The target is the PRD domain-containing protein from Anaerostipes hadrus.

Target sequence: MNQITELINTVLQIVRIHFKIDLNEESISYERFLTHLKFFAARVFDHMEYKDTMQEIYKVMVEQNENAFSGVKKIAEYIKKQYNYKLTIDEQLYLLIHIKRILDEQTK

Starting minibinder sequence: SLRRKVERAFEVLFEKAEKLPSEDARRIKRRLEPLRGKFERQARRGDDDDEFSRRILMDAADDMQELLDLIRDLEREERRRRQ

Predicted starting complex, target first:
């Protein structure tokens, strides 16, 4: 079993369960989320430390999107526990943006 | 201000690109320049409170994240070649 695939599937399941939604796998938002999850997962297993770039943008986005951020926290907890990897601020911002877009589509 | 924060993020990305080998740096900068221009047009056109703080920020962050991922992949390749 591919670890990247397991991580991606678990992250998607966390989103489904935490927000109590069905993910529309035919939507553009889902396709973009999945594409970026593949790059994100590869970086988790790379275990390289990266300097955060978008810290100021992150702070504003978290303050404006606390519900979506609650899902980001669940994902961060899973990845830390399962892979001993602490998500960077840039990685958390990435997740926040895409989860927010998915949630916005569900409430239309 | 939010505009200044985004401009600062672009500056950091250009700085990271400059540390790459010259061909890689050129590849990244070619993609960064249009994104900065797109952000500047959106910031000039929109109402600062609503459009700037929500849609413009999300679009800019998403665009910059894509290039940051590429920069980090290239940095990893360069580090591996040096070992």
């Amino acid at each position: 079993m591919n670890q990247i695939t397991e991580l991606i599937n678990t992250v998607l399941q966390i989103v489904r369960i935490h927000f109590k939604i069905d993910l529309n796998e035919e939507s553009i938002s889902y396709e973009r989320f999945l594409t970026h999850l593949k790059f994100f997962a590869a970086r988790v297993f790379d275990h390289m430390e990266y300097k955060d770039t978008m810290q100021e943008i992150y702070k504003v986005m978290v303050e404006q999107n606390e519900n979506a951020f609650s899902g980001v926290k669940k994902i961060a907890e899973y990845i830390k526990k399962q892979y001993n990897y602490k998500l960077t601020i840039d990685e958390q911002l990435y997740l926040l943006i895409h989860i927010k877009r998915i949630l916005d589509e569900q409430t239309k | 201000s939010l505009r200044r924060k985004v401009e600062r993020a672009f500056e950091v990305l250009f700085e990271k690109a400059e540390k790459l080998p010259s061909e890689d740096a050129r590849r990244i900068k070619r993609r960064l320049e249009p994104l900065r221009g797109k952000f500047e047009r959106q910031a000039r056109r929109g109402d600062d409170d609503d459009e700037f703080s929500r849609r413009i920020l999300m679009d800019a962050a998403d665009d910059m994240q894509e290039l940051l991922d590429l920069i980090r992949d290239l940095e990893r390749e360069e580090r591996r070649r040096r070992q």

All structures and binding effects described here were predicted from computer models of the interface, and none was measured.

With M58R, the binder was predicted to bind worse than the template, meaning the best design so far, here the starting sequence. The replacement put a positive charge in place of a flexible hydrophobic side chain on binder helix 3. Neither sequence could be placed reliably on the target, so no contact could account for the decline. The template was kept.

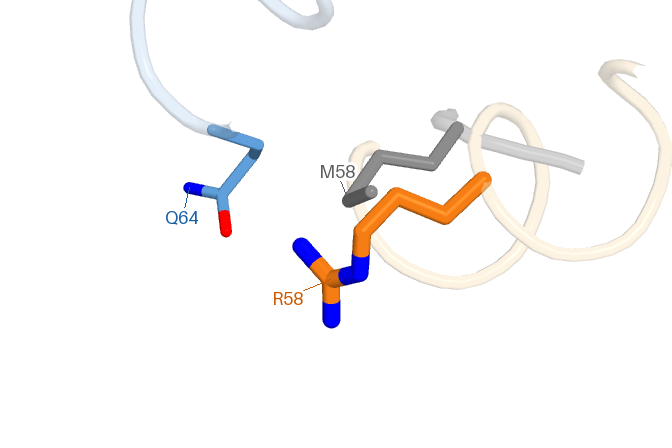
M58R near target Q64, with the old binder laid onto the new pose, the old side chain in gray, the new one in orange and target residues in blue. These views use one predicted model apiece and draw its polar contacts as dashes; some don't hold up in repeat predictions, and the text doesn't count them.

Carrying K5Y+A9K+M64A, the binder was impaired in predicted binding. Helix 1 traded a lysine for an aromatic ring and gained a lysine one turn along, while helix 3 lost most of a hydrophobic side chain. The docking remained uncertain, and the variant was dropped.

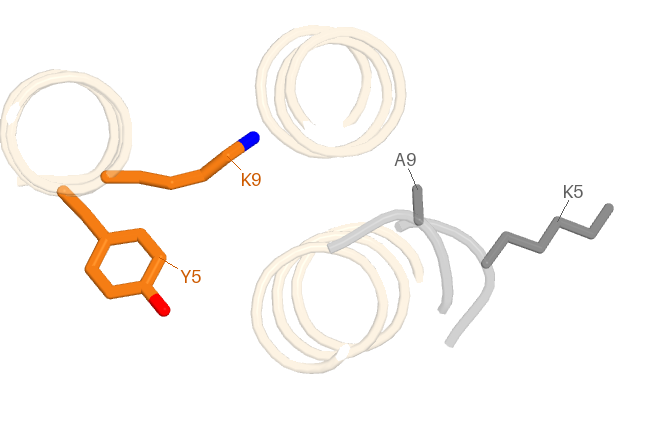
K5Y and A9K, with the old binder laid onto the new pose and no target residue close enough to draw.

For E75K+R76H, the model expected binding to fall. Near the end of helix 3, one charge was reversed and its neighbor became a shorter, mostly neutral histidine. With no dependable pose to explain the result, the template stayed.

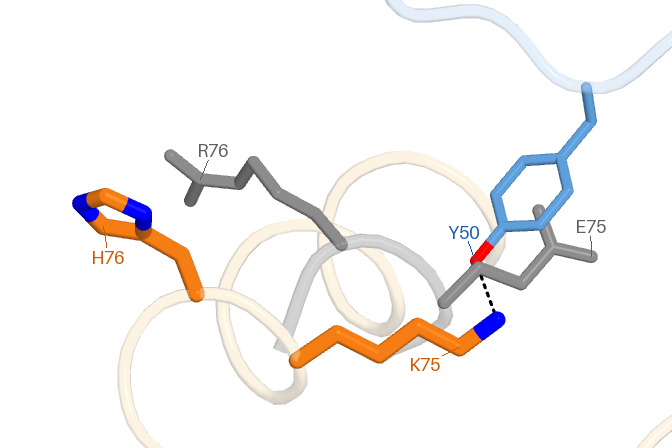
E75K and R76H near target Y50, with the old binder laid onto the new pose.

The complex formed with K5E+K16L+D59A was likely looser than with the template. Helix 1 lost two positive charges and gained a negative one, and helix 3 lost an aspartate. This redistribution of charge did not settle the binder on any site, and it was not retained.

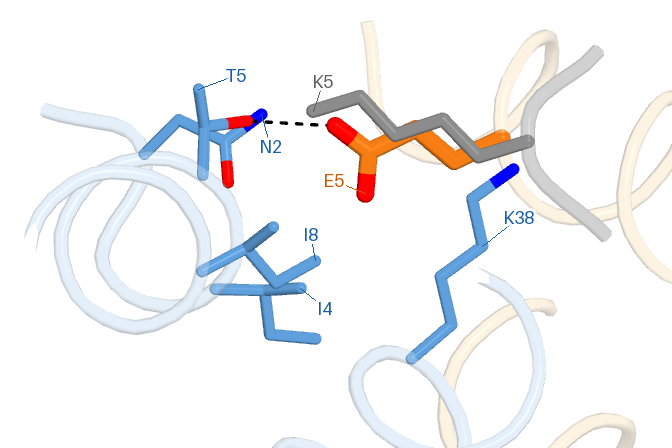
K5E near target N2, I4, T5, I8 and K38, with the old binder laid onto the new pose.

With A9Y+Q65W in place, the binder was predicted to bind worse. Helices 1 and 3 each gained a large aromatic side chain. Such rings can bury much surface when a pocket receives them, but no trustworthy arrangement emerged here, and the template stood.

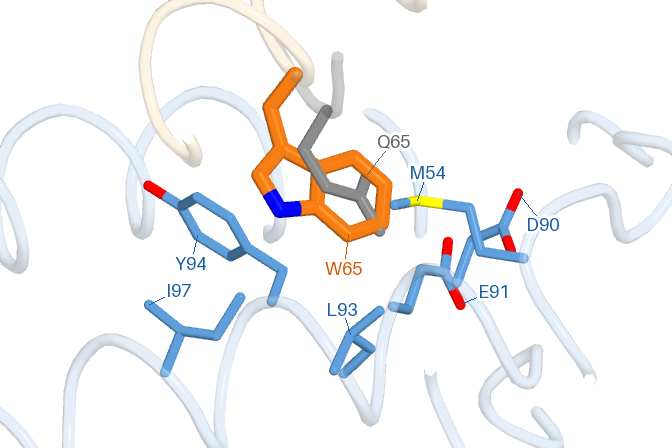
Q65W with target M54, D90, E91, L93, Y94 and I97.

Carrying K5Y+D59F+L68Y, the binder showed weaker computed binding. Aromatic rings replaced a lysine on helix 1 and an aspartate and a leucine on helix 3. The added bulk left the binding mode unresolved, and the variant was set aside.

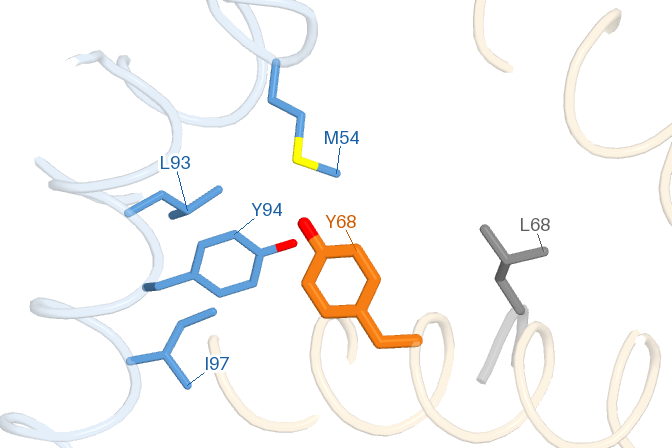
L68Y near target M54, L93, Y94 and I97, with the old binder laid onto the new pose.

For K5N+V6H+L68Y, binding was expected to fall. The tyrosine on helix 3 now came with two polar replacements on helix 1, and the placement was again unreliable. Both variants containing L68Y had lost ground, but each had other changes that could have been responsible. The template was unchanged.

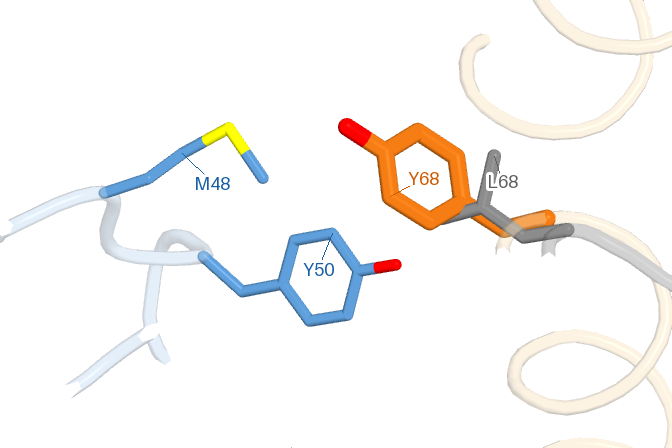
L68Y near target M48 and Y50, with the old binder laid onto the new pose.

The modelled complex with R72D+R76I was likely looser than the template's. Two arginines a turn apart on helix 3 became an acid and a branched hydrophobic residue, removing their ability to pair with target carboxylates. Neither complex was well enough defined to show whether that mattered, and both arginines were kept.

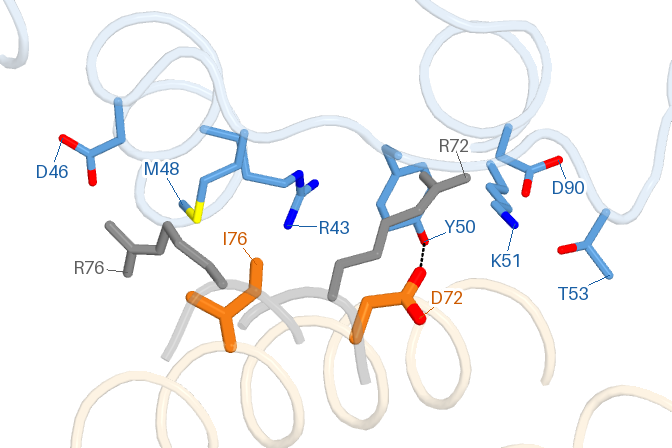
R72D and R76I with target R43, D46, M48, Y50, K51, T53 and D90.

Given A9V+M64F+E75L, the binder was predicted to bind less well. The replacements added hydrophobic bulk to helices 1 and 3 without yielding a credible docking, so the cause was unclear. None was carried forward.

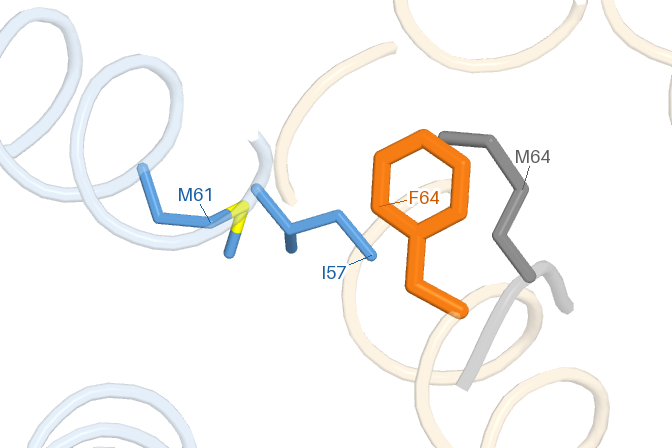
M64F near target I57 and M61, with the old binder laid onto the new pose.

Bearing L13I+K16L, the binder was impaired in modelled binding. Both replacements lay on helix 1, one shifting the branch point of a side chain and the other removing a charge. The model still could not position the binder with confidence, and the starting sequence remained the template.

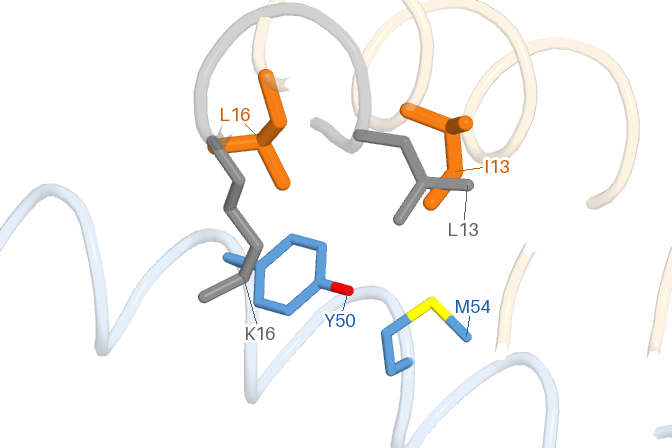
L13I and K16L near target Y50 and M54, with the old binder laid onto the new pose.

For R54Q, the model expected binding to rise. With this single replacement on helix 3 the binder took up a well-defined pose, in which its Q54 formed a hydrogen bond to target N65. Further along the helix, binder M58 lay against target M61, I97, K100 and R101, and binder D69 formed a salt bridge with target R43.

Glutamine kept the ability to hydrogen-bond while shedding arginine's charge and some of its length. That may have eased the approach to a patch bearing target K100 and R101, although the arginine had no reliable contacts for comparison. This variant became the template.

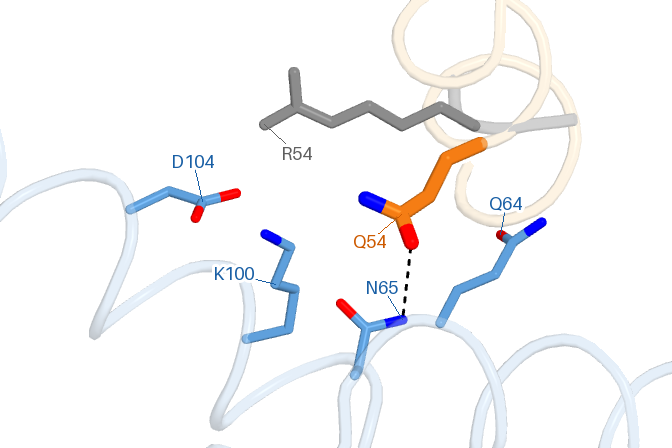
R54Q with target Q64, N65, K100 and D104.

The predicted complex with M58F+M64L+D69E, all on helix 3, was about as tight as with the new template. Binder F58 kept contact with target I97 and K100 but lost the methionine's contacts with M61 and R101. Binder L64 met target M54 just as M64 had, and binder E69 preserved the salt bridge to target R43 while also reaching H36.

Elsewhere, binder Q54 exchanged its hydrogen bond to target N65 for contact with Q64, and binder D62 came against target I97. Binder D59 lost a salt bridge to target R101, and binder R76 came close to the like charge of target R43. Gains and losses may have cancelled, and the template was retained.

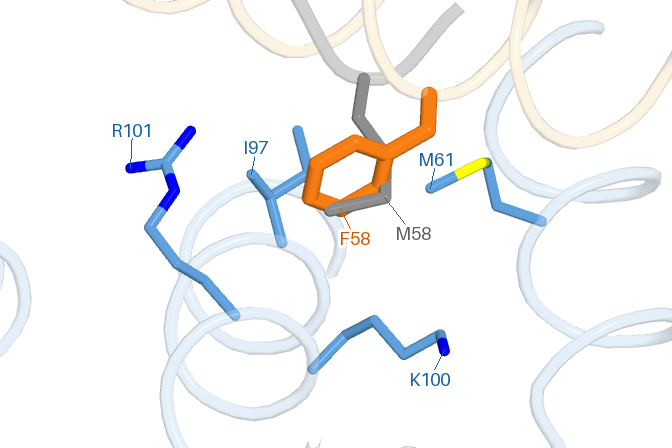
M58F with target M61, I97, K100 and R101.

With M58F+D69F, the binder was predicted to bind far better. This time binder F58 kept all the methionine's target partners, M61, I97, K100 and R101. Binder F69 gave up the aspartate's salt bridge and instead lay against target R43, D90, E91 and Y94. Binder A61 and D62 gained contact with target M61 and I97, respectively. Binder Q54 again moved from target N65 to Q64, and the bridge from binder D59 to target R101 was again lost, so neither polar link appeared essential.

A phenyl ring at binder position 69 plausibly suited the neighboring tyrosine and arginine of the target, and it removed an acid from beside target D90 and E91. The previous variant, which also had F58, pointed toward F69 as the important difference, but it carried M64L as well, and neither phenylalanine was tested alone. Both entered the template.

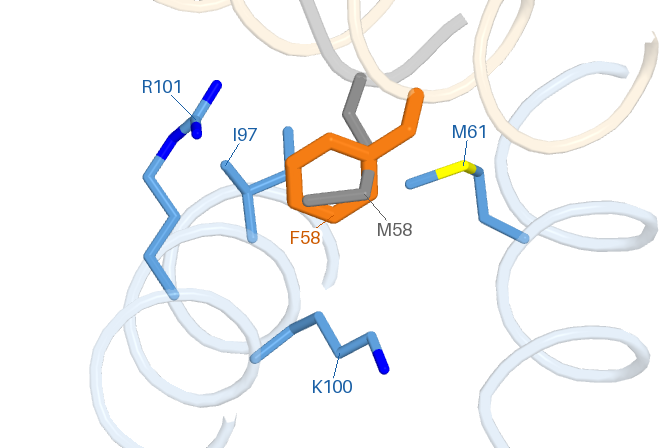
M58F with target M61, I97, K100 and R101.

Carrying Q65A+E66A on helix 3, the binder was impaired in predicted binding. Binder Q65 had rested against target Y94 and I97 and formed a hydrogen bond to H98, whereas alanine reached only Y94. Binder E66 had no persistent partner, and A66 merely grazed target Y94. Loss of the glutamine's reach and amide was the most visible explanation, but the pair did not isolate it. The template was kept.

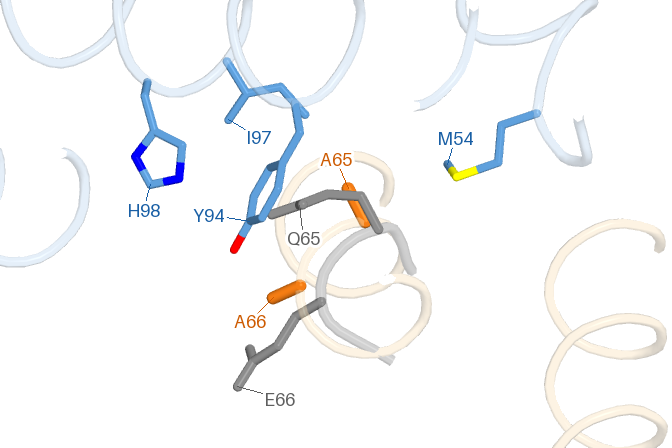
Q65A and E66A with target M54, Y94, I97 and H98.

For M64L+Q65A, the model expected binding to hold roughly steady. Binder L64 maintained the contact with target M54, while binder A65 again lost target I97 and the hydrogen bond to H98. Those losses were therefore tolerable in this setting. Either the leucine compensated in a way the contacts did not show, or E66A had contributed to the previous decline. Neither replacement was adopted.

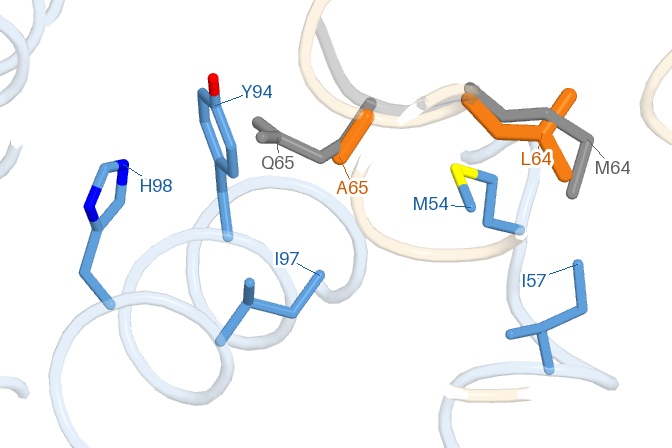
M64L and Q65A with target M54, I57, Y94, I97 and H98.

The complex formed with Q54L+F58D+E75W, all on helix 3, was likely far looser than with the template. The model could no longer locate the binder reliably. In the template, binder Q54 had touched target Q64, binder F58 had covered target M61, I97, K100 and R101, and binder E75 had only brushed target Y50.

Aspartate might seem a good partner for the target's lysine and arginine, but it would also put a short, charged group against M61 and I97. That was a plausible cause, though the loss of Q54 or the bulky tryptophan could have shared the blame. The variant was discarded.

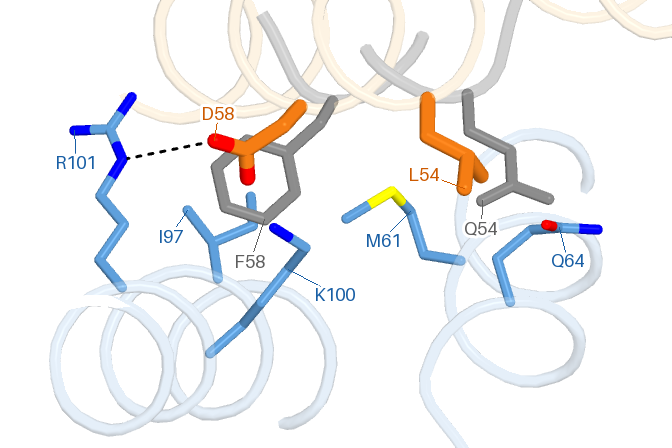
Q54L and F58D with target M61, Q64, I97, K100 and R101.

With R72K alone, the binder was predicted to bind worse. On helix 3, binder R72 had lain against target Y50 and D90, formed a salt bridge with D90 and donated a hydrogen bond to the backbone of K51 in a target loop. Lysine kept the Y50 contact and the salt bridge, but lost the backbone bond and the close packing with D90. Firmer contact between binder A9 and target I57 did not make up the difference.

Positive charge alone thus seemed insufficient. Arginine's broad guanidinium group probably allowed it to engage the loop and the aspartate together, and it stayed in the template.

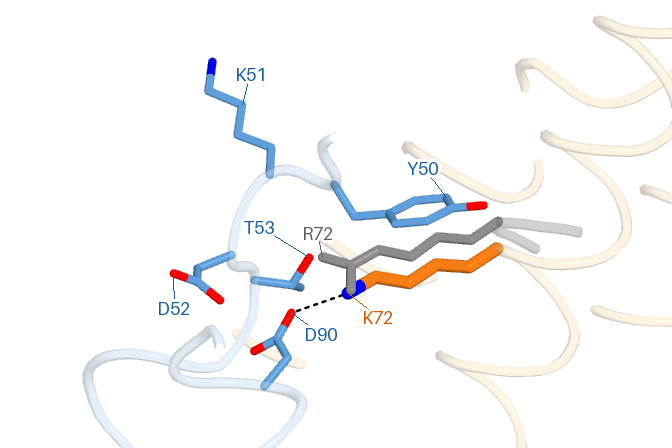
R72K with target Y50, K51, D52, T53 and D90.

Carrying A9T+E11Q+R80L, the binder was improved in predicted binding. On helix 1, binder A9 had only skimmed target I57, whereas T9 fitted against both M54 and I57. Binder V6 also gained contact with target I57, while binder F69 lost target E91. Binder positions 11, on helix 1, and 80, on helix 3, had no lasting target partner before or after.

Threonine's small branched side chain may have filled a gap, although indirect effects of the other replacements could not be excluded. Lysine, tyrosine and valine at position 9 had appeared only in combinations that never docked reliably, so they offered no fair comparison. All three replacements were retained.

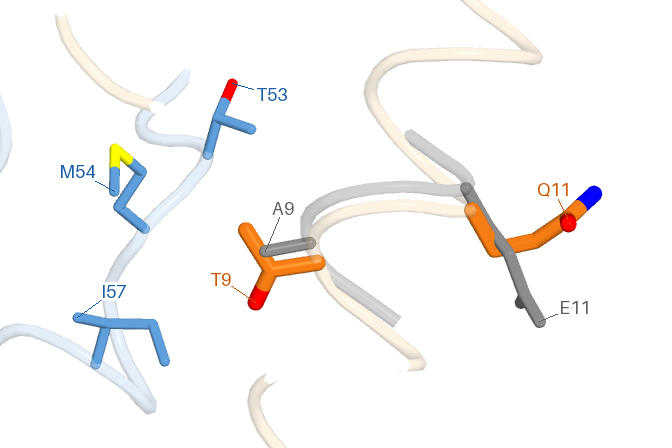
A9T and E11Q with target T53, M54 and I57.

That variant was the best design overall. It carried A9T+E11Q+R54Q+M58F+D69F+R80L, had a confidently modelled interface and was predicted to bind far better than the starting design.

Final sequence: SLRRKVERTFQVLFEKAEKLPSEDARRIKRRLEPLRGKFERQARRGDDDDEFSQRILFDAADDMQELLFLIRDLEREERLRRQ

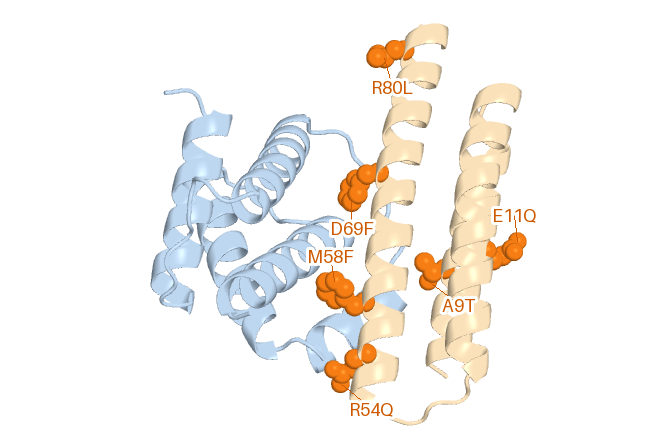
The whole final complex, with the target in pale blue, the binder in pale orange and the side chains that differ from the start as orange spheres.

The predictions favored a binder whose helix 3 presented a largely hydrophobic face to the target. Binder L57, F58, A61, M64 and L68 together covered target M54, I57, V60, M61 and I97, and binder F69 lay against target R43, D90 and Y94. Phenylalanine at 58 and 69 was favored as a pair. Helix 1 added small branched side chains, V6 and T9, against target I57, with T9 also reaching M54.

Among the binder's polar positions, the clearest predicted preferences were neutral glutamine over arginine at 54, and arginine over lysine at 72, where it linked target D90 to the loop at Y50 and K51. Binder Q65 suited target Y94, I97 and H98, but appeared dispensable alongside L64. Binder R8, D62 and R76 formed salt bridges with target E56, R101 and D46, respectively, though their individual worth was not tested.

The predictions argued against restoring R54 or shortening R72 to lysine. Less firmly, they argued against a charged side chain at binder position 58, an acid at 69, or alanine at both 65 and 66. They favored side chains that fitted their particular patch of the target, and gave no support to adding hydrophobic bulk indiscriminately.